Replacements in a minibinder against a COQ10 START domain protein

The target is Coenzyme Q-binding protein COQ10 START domain-containing protein.

Target sequence: MLGRVVTVAALAVGGAMLSKKLKQNRGFGASSSIVETIEVNVPVRTAYNQFTQFEDFPQFMKSVKEIRQLDDKHLHWKANVAGEDKEWDAEITEQIPDNRIAWRSVTGVKNGGVVTFHKISDTVTRIALQMDYEPEGPLETLGDALGAVRMEARSNLANFKELLEKRGTETGGWRGKIDQH

Starting binder: SDEYKAEVRKLYAYYQNRGPSILKNLEKEIRETKDPEELAELRAMKASFLKDWKTAVEGYREINQ

Folding the sequences together gives this model.
């Protein structure tokens, strides 16, 4: 019951509606979006706090080589994206404790997105990652780079879930707010 | 072209390096999923991923002939 109710609840809460809209997107233009969702058996504060530890991402995001936090809003990424090593700077455009983190690339690879955290119970959190990604270069136009990015994102969320559920606690947390207004 | 061959090699290396871990995680989700609709979606995702991986391997072999 709960497993099926959670699936229906995800539809009702809006995460599955975003996923459905993306699944129905048939046109490939200059940009594309993905939505991945996962449930993690930890409190929302634990999941959110761990996600604010950006420099720790390589520990569970195997395609990410390094993230350097330049200041509260700016990050430098090094990662392998769909078979290509890439670097970019990103700006955090919104950060609300226990709720969401939104970002946009400011140099290099054009991407952006939002991760949202939804309390299902005192011990269960749903995480929704929505990303947009604009393909560049011949390889990205030859293959389904969006498919590889989607599967990498899903695998990274699964690794995050496994690590956090096994450890039971976050390694740190930033509780400040960033508001794009 | 030499640029095309370089891109094929990068894609092949990506799947050989990351493919096993991604597949392992997906197979775990499949084993743990009870809902038939969710299971069907996961199996479709696995099939699509394996097809893309196979395409990358075949492209690599073709440029090395």
């Amino acid at each position: 019951m709960l497993g099926r109710v959670v699936t229906v609840a995800a539809l009702a809460v809006g995460g599955a509606m975003l996923s459905k809209k993306l699944k129905q997107n048939r046109g490939f233009g200059a940009s594309s979006s993905i939505v991945e969702t996962i449930e993690v058996n930890v409190p929302v504060r634990t999941a959110y706090n761990q996600f604010t530890q950006f420099e720790d991402f390589p520990q569970f995001m195997k395609s990410v080589k390094e993230i350097r936090q330049l200041d509260d809003k700016h990050l430098h990424w090094k990662a392998n994206v769909a078979g290509e090593d890439k670097e970019w700077d990103a700006e955090i455009t919104e950060q609300i404790p226990d709720n969401r983190i939104a970002w946009r690339s400011v140099t290099g690879v054009k991407n952006g997105g939002v991760v949202t955290f939804h309390k299902i119970s005192d011990t269960v959190t749903r995480i929704a990652l929505q990303m947009d990604y604009e393909p560049e270069g011949p390889l990205e136009t030859l293959g389904d780079a969006l498919g590889a990015v989607r599967m990498e994102a899903r695998s990274n969320l699964a690794n995050f879930k496994e690590l956090l559920e096994k450890r039971g606690t976050e390694t740190g947390g930033w509780r400040g707010k960033i508001d794009q207004h | 072209s030499d640029e095309y061959k370089a891109e094929v090699r990068k894609l092949y290396a990506y799947y050989q390096n990351r493919g096993p871990s991604i597949l392992k995680n997906l197979e775990k989700e499949i084993r743990e999923t009870k809902d038939p609709e969710e299971l069907a979606e996961l199996r479709a995702m696995k099939a699509s991923f394996l097809k893309d991986w196979k395409t990358a391997v075949e492209g690599y072999r073709e440029i090395n002939q």

Every structure and outcome here is a computational prediction, and none has been tested in the lab.

The first step changes the binder's Ile22 to Leu, in helix 1, and predicted affinity is far higher. The starting binder has no reliable placement on the target, whereas Leu22 settles against the target's Met151 and Glu152. The two side chains are the same size, but leucine branches farther from the backbone and favors a helix more, so it may fit this surface more easily. This design becomes the current lead.

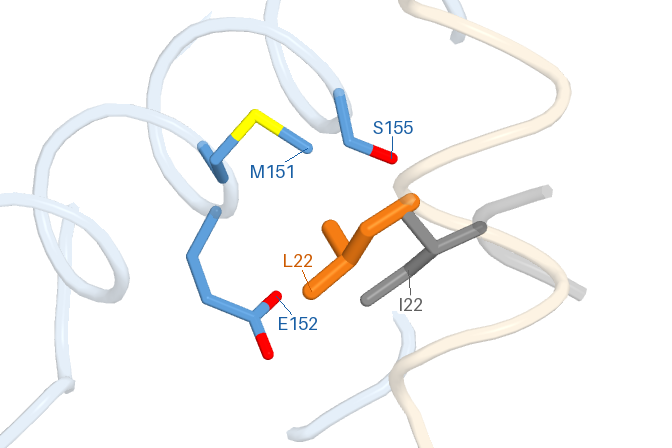
Ile22 to Leu beside target Met151, Glu152 and Ser155, with the old side chain in gray, the new one in orange and the target's residues in blue. In every panel, a dashed line is a polar contact in that particular model; the text follows the consensus of the predictions, so the two can differ.

Next, Tyr15 to Leu in helix 1 is expected to hurt. The tyrosine only grazes the target's Ala148, but leucine keeps no consistent contact, and the binder shifts. The longer aromatic side chain may help position the binder more than its light contact suggests. Tyr15 stays.

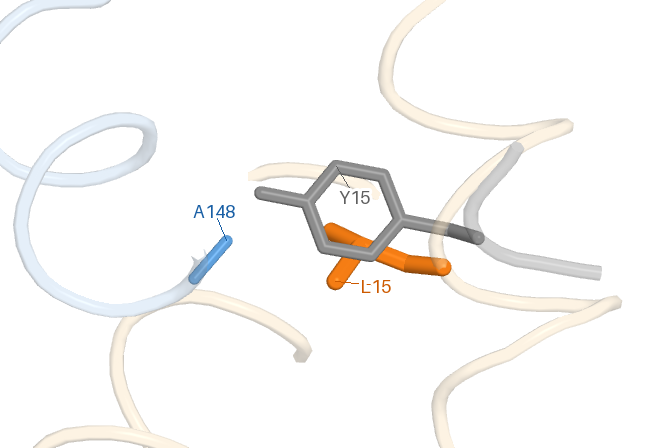
Tyr15 to Leu, shown with target Ala148.

Changing Glu7 to Lys, early in helix 1, is predicted to boost binding. The glutamate brushes the target's Gly3 and Arg4, while the lysine lightly contacts the target's Glu84, and the binder's Tyr4 gains a contact with target Leu139. A positive charge near Glu84 is a plausible benefit, though the direct contact is slight. Lys7 joins Leu22 in the current lead.

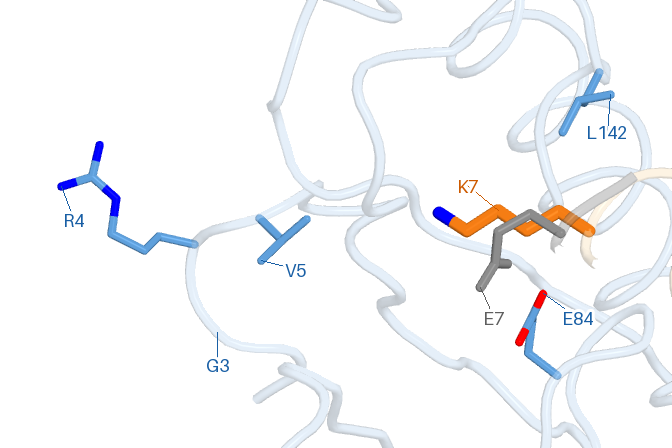
Glu7 to Lys, with target Gly3, Arg4, Glu84 and Leu142.

In helix 2, Glu41 to Asp leaves predicted affinity about the same. The shorter aspartate loses the salt bridge to the target's Arg150. Elsewhere, the binder's Tyr4 leaves target Leu139, and its Asp52 comes against the similarly charged target Asp144. The salt bridge apparently contributes little, as is common for ion pairs exposed to water. The current lead keeps Glu41.

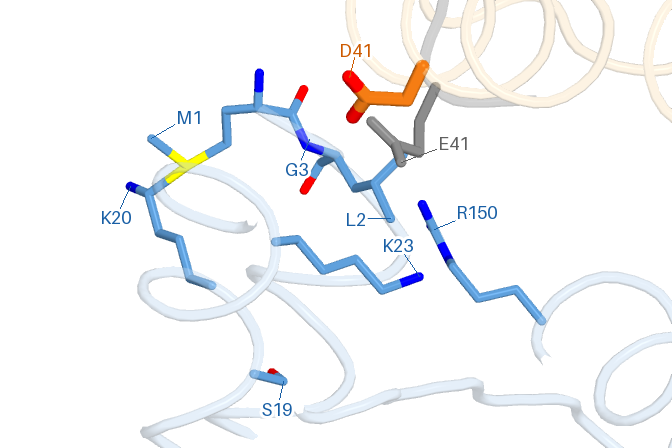
Glu41 to Asp, with target residues including Lys20, Lys23 and Arg150.

With Arg18 to Tyr in helix 1, predicted affinity is lower. The arginine lies against the target's Lys62 and forms a salt bridge with its Glu152. Tyrosine touches target Lys62, Ser63 and Asn80 and hydrogen bonds to Lys65, and the binder's Ser21 also reaches Lys62. These additions seem not to repay the lost charge pairing with Glu152, so Arg18 is retained.

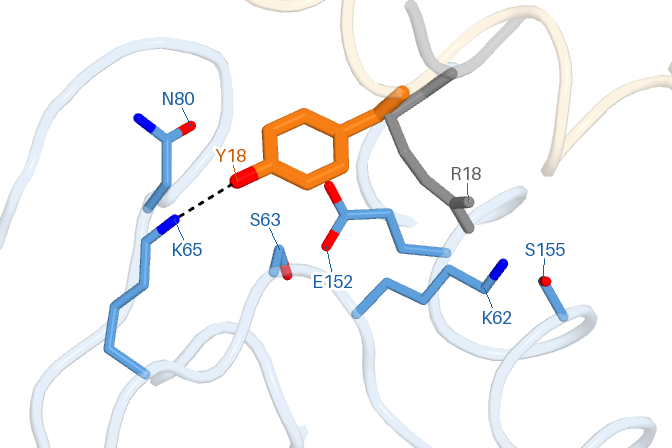
Arg18 to Tyr among target Lys62, Ser63, Lys65, Asn80 and Glu152.

The next step, Phe49 to Ser in helix 2, is predicted to diminish binding greatly. Serine still touches the target's Met151, as phenylalanine does, but the binder's Leu26 and Met45 both lose their contacts with that methionine. The ring probably supports a hydrophobic cluster around Met151 that a small polar side chain cannot hold together. Phe49 remains.

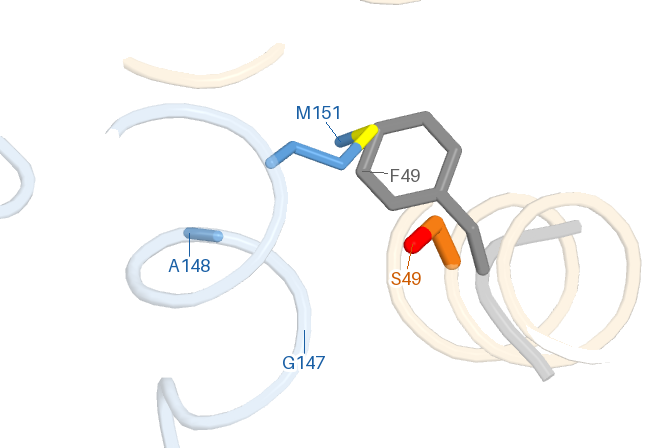
Phe49 to Ser next to target Gly147, Ala148 and Met151.

Back in helix 1, Asn25 to Leu is expected to help. Asparagine hydrogen bonds to the target's Ser155, whereas leucine rests on both Ser155 and Ala158. A surface hydrogen bond competes with water, so covering this patch of small residues with a nonpolar, helix-favoring side chain may be the better trade. The current lead now carries Lys7, Leu22 and Leu25.

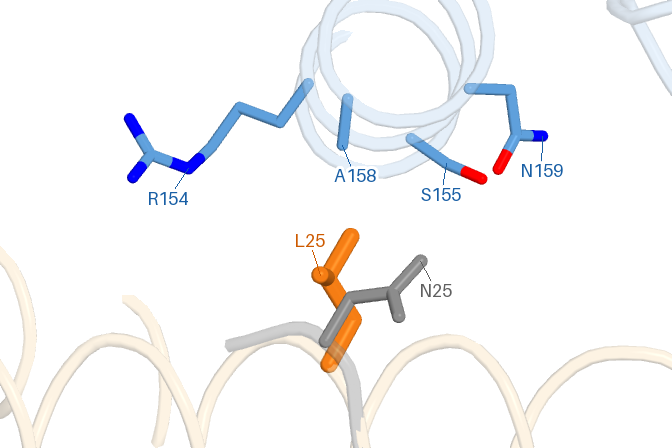
Asn25 to Leu, with target Arg154, Ser155, Ala158 and Asn159.

Changing Leu22 to Glu gives a far lower predicted affinity. In place of leucine's contacts with the target's Met151 and Glu152, there is no longer any dependable binding arrangement. The likely cause is that a negative charge suits neither the nonpolar methionine nor the acidic glutamate. The replacement is dropped.

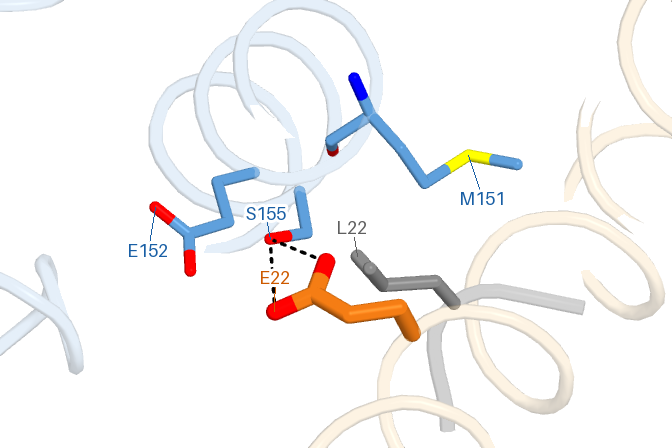
Leu22 to Glu, shown with target Met151, Glu152 and Ser155.

Asp52 to His, in helix 2, makes little difference to predicted binding. The aspartate sits against the target's Asp144, and histidine keeps that contact without pairing two negative charges. The binder also shifts, bringing its Glu3, Tyr4 and Lys7 against target Leu139, Leu142 and Glu84, respectively. The contacts do not explain why these apparent gains yield no benefit, and Asp52 stays.

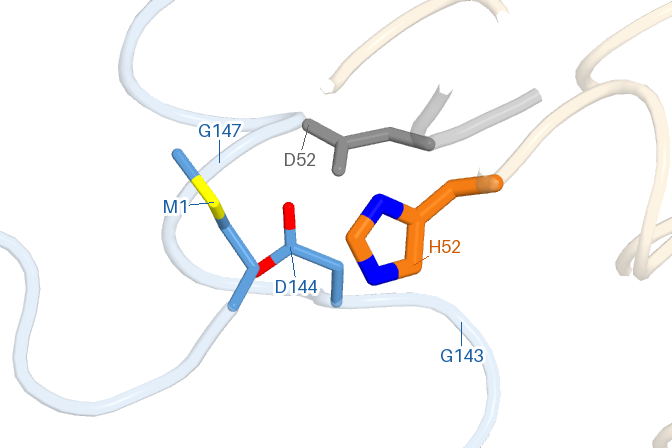
Asp52 to His near target Gly143, Asp144 and Gly147.

Tyr14 to Phe, in helix 1, is expected to hurt badly. The tyrosine contacts the target's Ala82, Gly83, Ala148 and Glu152, and hydrogen bonds to Glu152. Phenylalanine retains most of the packing but loses Gly83 and the hydrogen bond. The binder's Lys10 also goes from a salt bridge with target Glu84 to simple contact, while its Tyr15 gains a hydrogen bond to the backbone of target Asp144. Since only a hydroxyl is removed, its bond to Glu152 probably anchors this region. Tyr14 is kept.

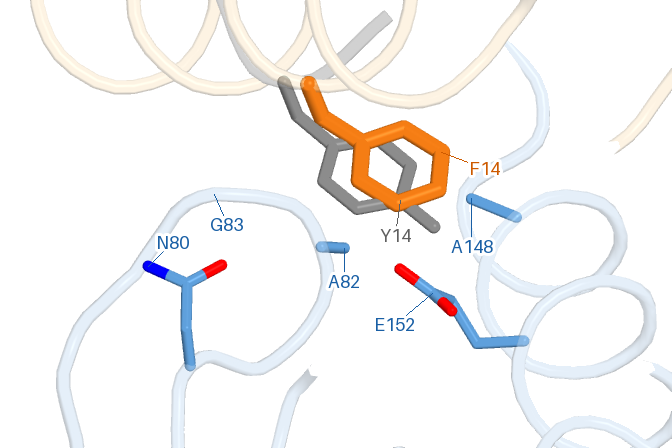
Tyr14 to Phe among target Ala82, Gly83, Ala148 and Glu152.

At the neighboring position, Tyr15 to Val is predicted to diminish binding sharply. Tyrosine's light contacts with the target's Asp144 and Ala148 disappear, and the binder moves. Its Lys7 forms a salt bridge with target Glu136, and its Phe49 and Asp52 reach Ala148 and Ala145, but its Met45 leaves target Arg150. Both leucine and valine at position 15 displace the binder, which supports a positioning role for tyrosine. Valine's poorer helix propensity may add to the cost. The current lead is unchanged.

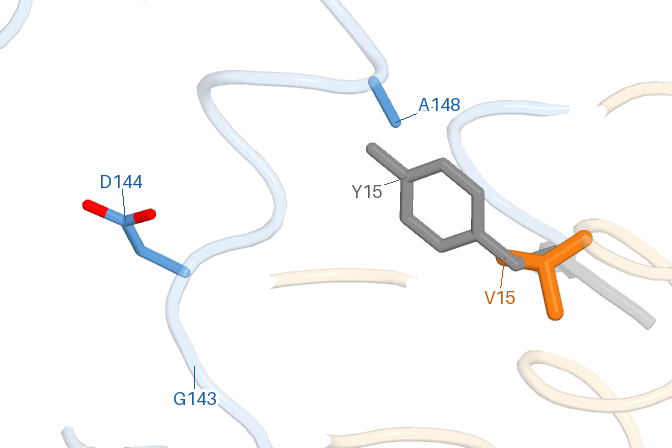
Tyr15 to Val, with target Gly143, Asp144 and Ala148.

For Asp52 to Leu, predicted affinity is lower. Leucine still touches the target's Asp144 without the charge repulsion, and the binder's Leu11 gains a contact with target Gly143, so the contacts offer no clear explanation. Given that histidine is tolerated, this position may prefer a polar side chain. Asp52 is retained.

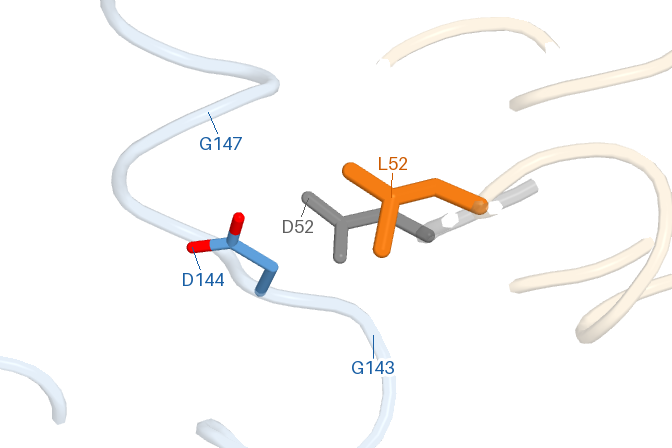
Asp52 to Leu beside target Gly143, Asp144 and Gly147.

The following step, Leu22 to Asp, is expected to hurt severely. As with glutamate, the packing against the target's Met151 and Glu152 gives way to a binder that cannot be placed with confidence. Acids of both lengths behave alike, pointing to charge and lost hydrophobic surface as the problem. Leu22 stays.

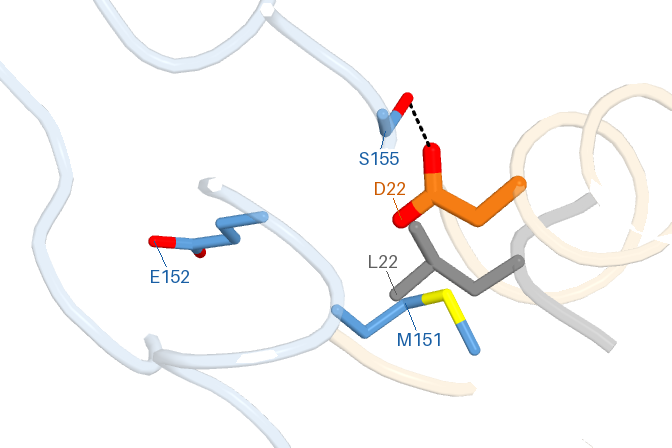
Leu22 to Asp, shown with target Met151, Glu152 and Ser155.

One turn along helix 1, Leu26 to Thr is predicted to boost binding. Leucine presses on the target's Met151, while threonine only skims it. The binder repositions, and its Tyr4, Tyr15 and Phe49 gain contacts with target Leu142, Ala148 and Gly147, respectively. A smaller residue here may let both helices seat better elsewhere. Thr26 enters the current lead alongside Lys7, Leu22 and Leu25.

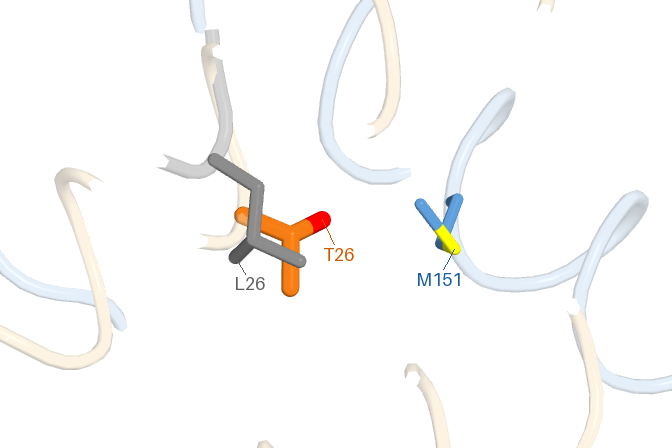
Leu26 to Thr next to target Met151.

Glu32 to Asp, toward the end of helix 1, has essentially no effect on predicted affinity. A glancing contact with the target's Arg4 is lost, and aspartate finds no regular partner. That fits a position outside the main interface, and the replacement is not carried forward.

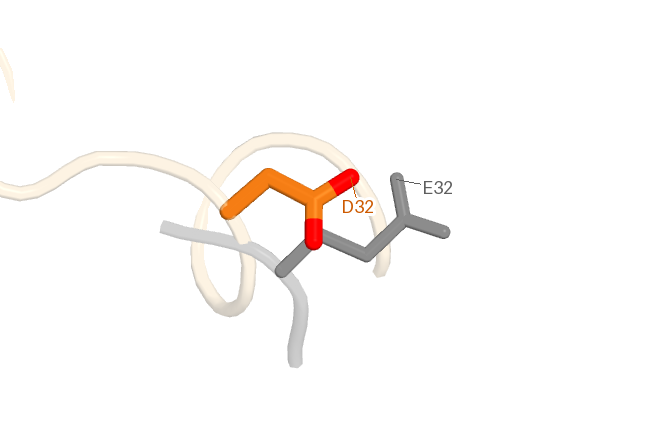
Glu32 to Asp, with no target residue near enough to be drawn.

With Leu22 to Trp, predicted affinity is much lower. Tryptophan keeps the contacts with the target's Met151 and Glu152 and extends to Ala148, but the binder is displaced. Its Tyr14 and Tyr15 lose Ala148 and its Phe49 loses target Gly147, although its Arg18 gains a hydrogen bond to target Ser155 and its Leu25 reaches Arg154. The bulky ring appears to make its own contacts at its neighbors' expense. The current lead keeps leucine.

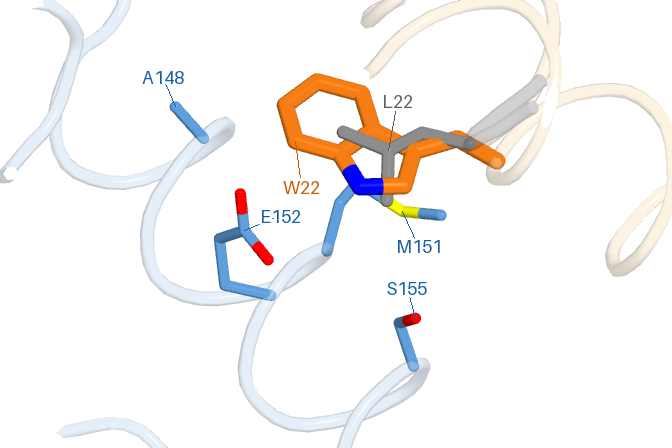
Leu22 to Trp among target Ala148, Met151, Glu152 and Ser155.

Leu22 to Ile restores the starting residue and is predicted to diminish binding greatly. Isoleucine touches the same target residues, Met151 and Glu152. However, the binder's Tyr15, Phe49 and Asp52 lose target Ala148, Gly147 and Gly143, respectively, while its Arg18 bonds to Ser155 and its Thr26 closes on Met151. Even with the other replacements present, the branching of this side chain seems to govern how the surrounding interface fits. Leu22 remains.

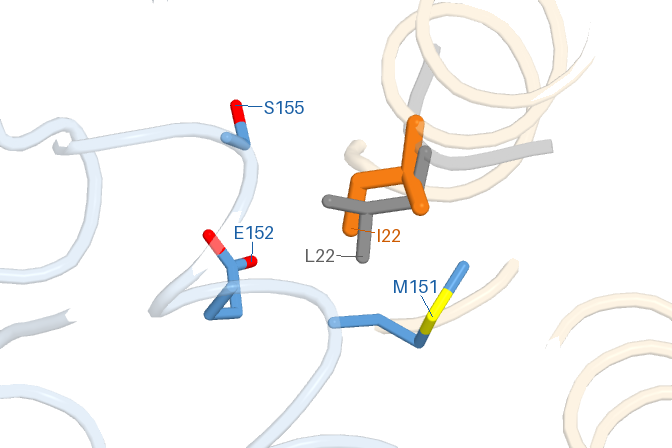
Leu22 to Ile beside target Met151, Glu152 and Ser155.

Asp35 to Arg, in the loop between the binder's helices, is expected neither to help nor to hurt. Neither residue makes a lasting contact with the target. The binder's Glu41 gains a contact with target Val6 and a salt bridge with Arg150, again suggesting that this ion pair matters little. Asp35 is kept.

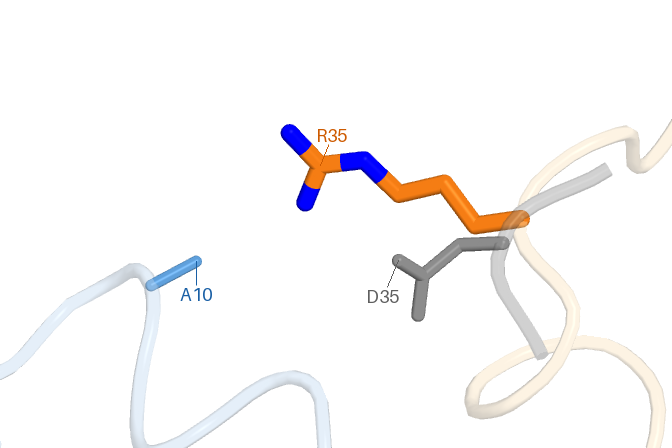
Asp35 to Arg, shown with target Ala10.

The best design overall therefore combines Glu7 to Lys, Ile22 to Leu, Asn25 to Leu and Leu26 to Thr. Its predicted affinity is far higher than that of the starting binder, and its interface is modelled with confidence.

Final binder: SDEYKAKVRKLYAYYQNRGPSLLKLTEKEIRETKDPEELAELRAMKASFLKDWKTAVEGYREINQ

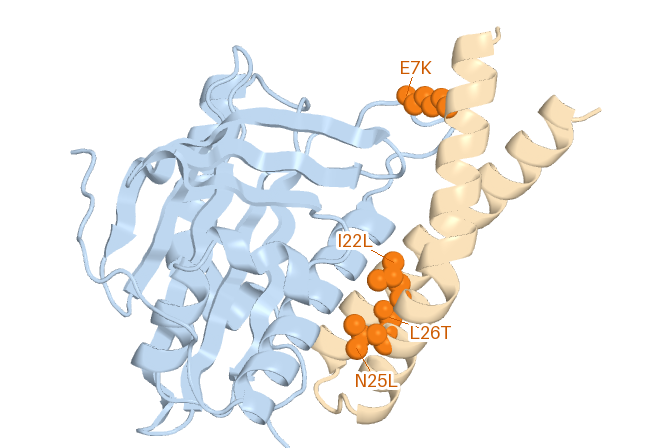
The final complex, with the target in pale blue, the binder in pale orange and the side chains that differ from the start as orange spheres.

The predictions favor a binder that lays closely fitted nonpolar side chains along the target helix from Gly147 to Ala158. On the binder, Leu22, Met45 and Phe49 surround target Met151, and Leu25 covers target Ser155 and Ala158. Position 22 strongly prefers leucine among the residues tried, position 49 favors a large hydrophobic ring over serine, and position 26 does better with the smaller threonine than with leucine.

Beside that patch, the target's Glu152 is best served by a hydrogen bond from binder Tyr14 and a salt bridge from Arg18, with Tyr15 resting on target Ala148. Lysine is favored over glutamate at binder position 7. In the final model it lies against target Leu142, as do Tyr4, Leu11 and Thr55, while binder Lys10 pairs with target Glu84.

The predictions argue against acidic, oversized or beta-branched residues at binder position 22, removing the hydroxyl at 14 or the charge at 18, and putting aliphatic side chains at 15 or 52. The replacements tried at the peripheral positions 32, 35 and 41 leave predicted binding about where it is.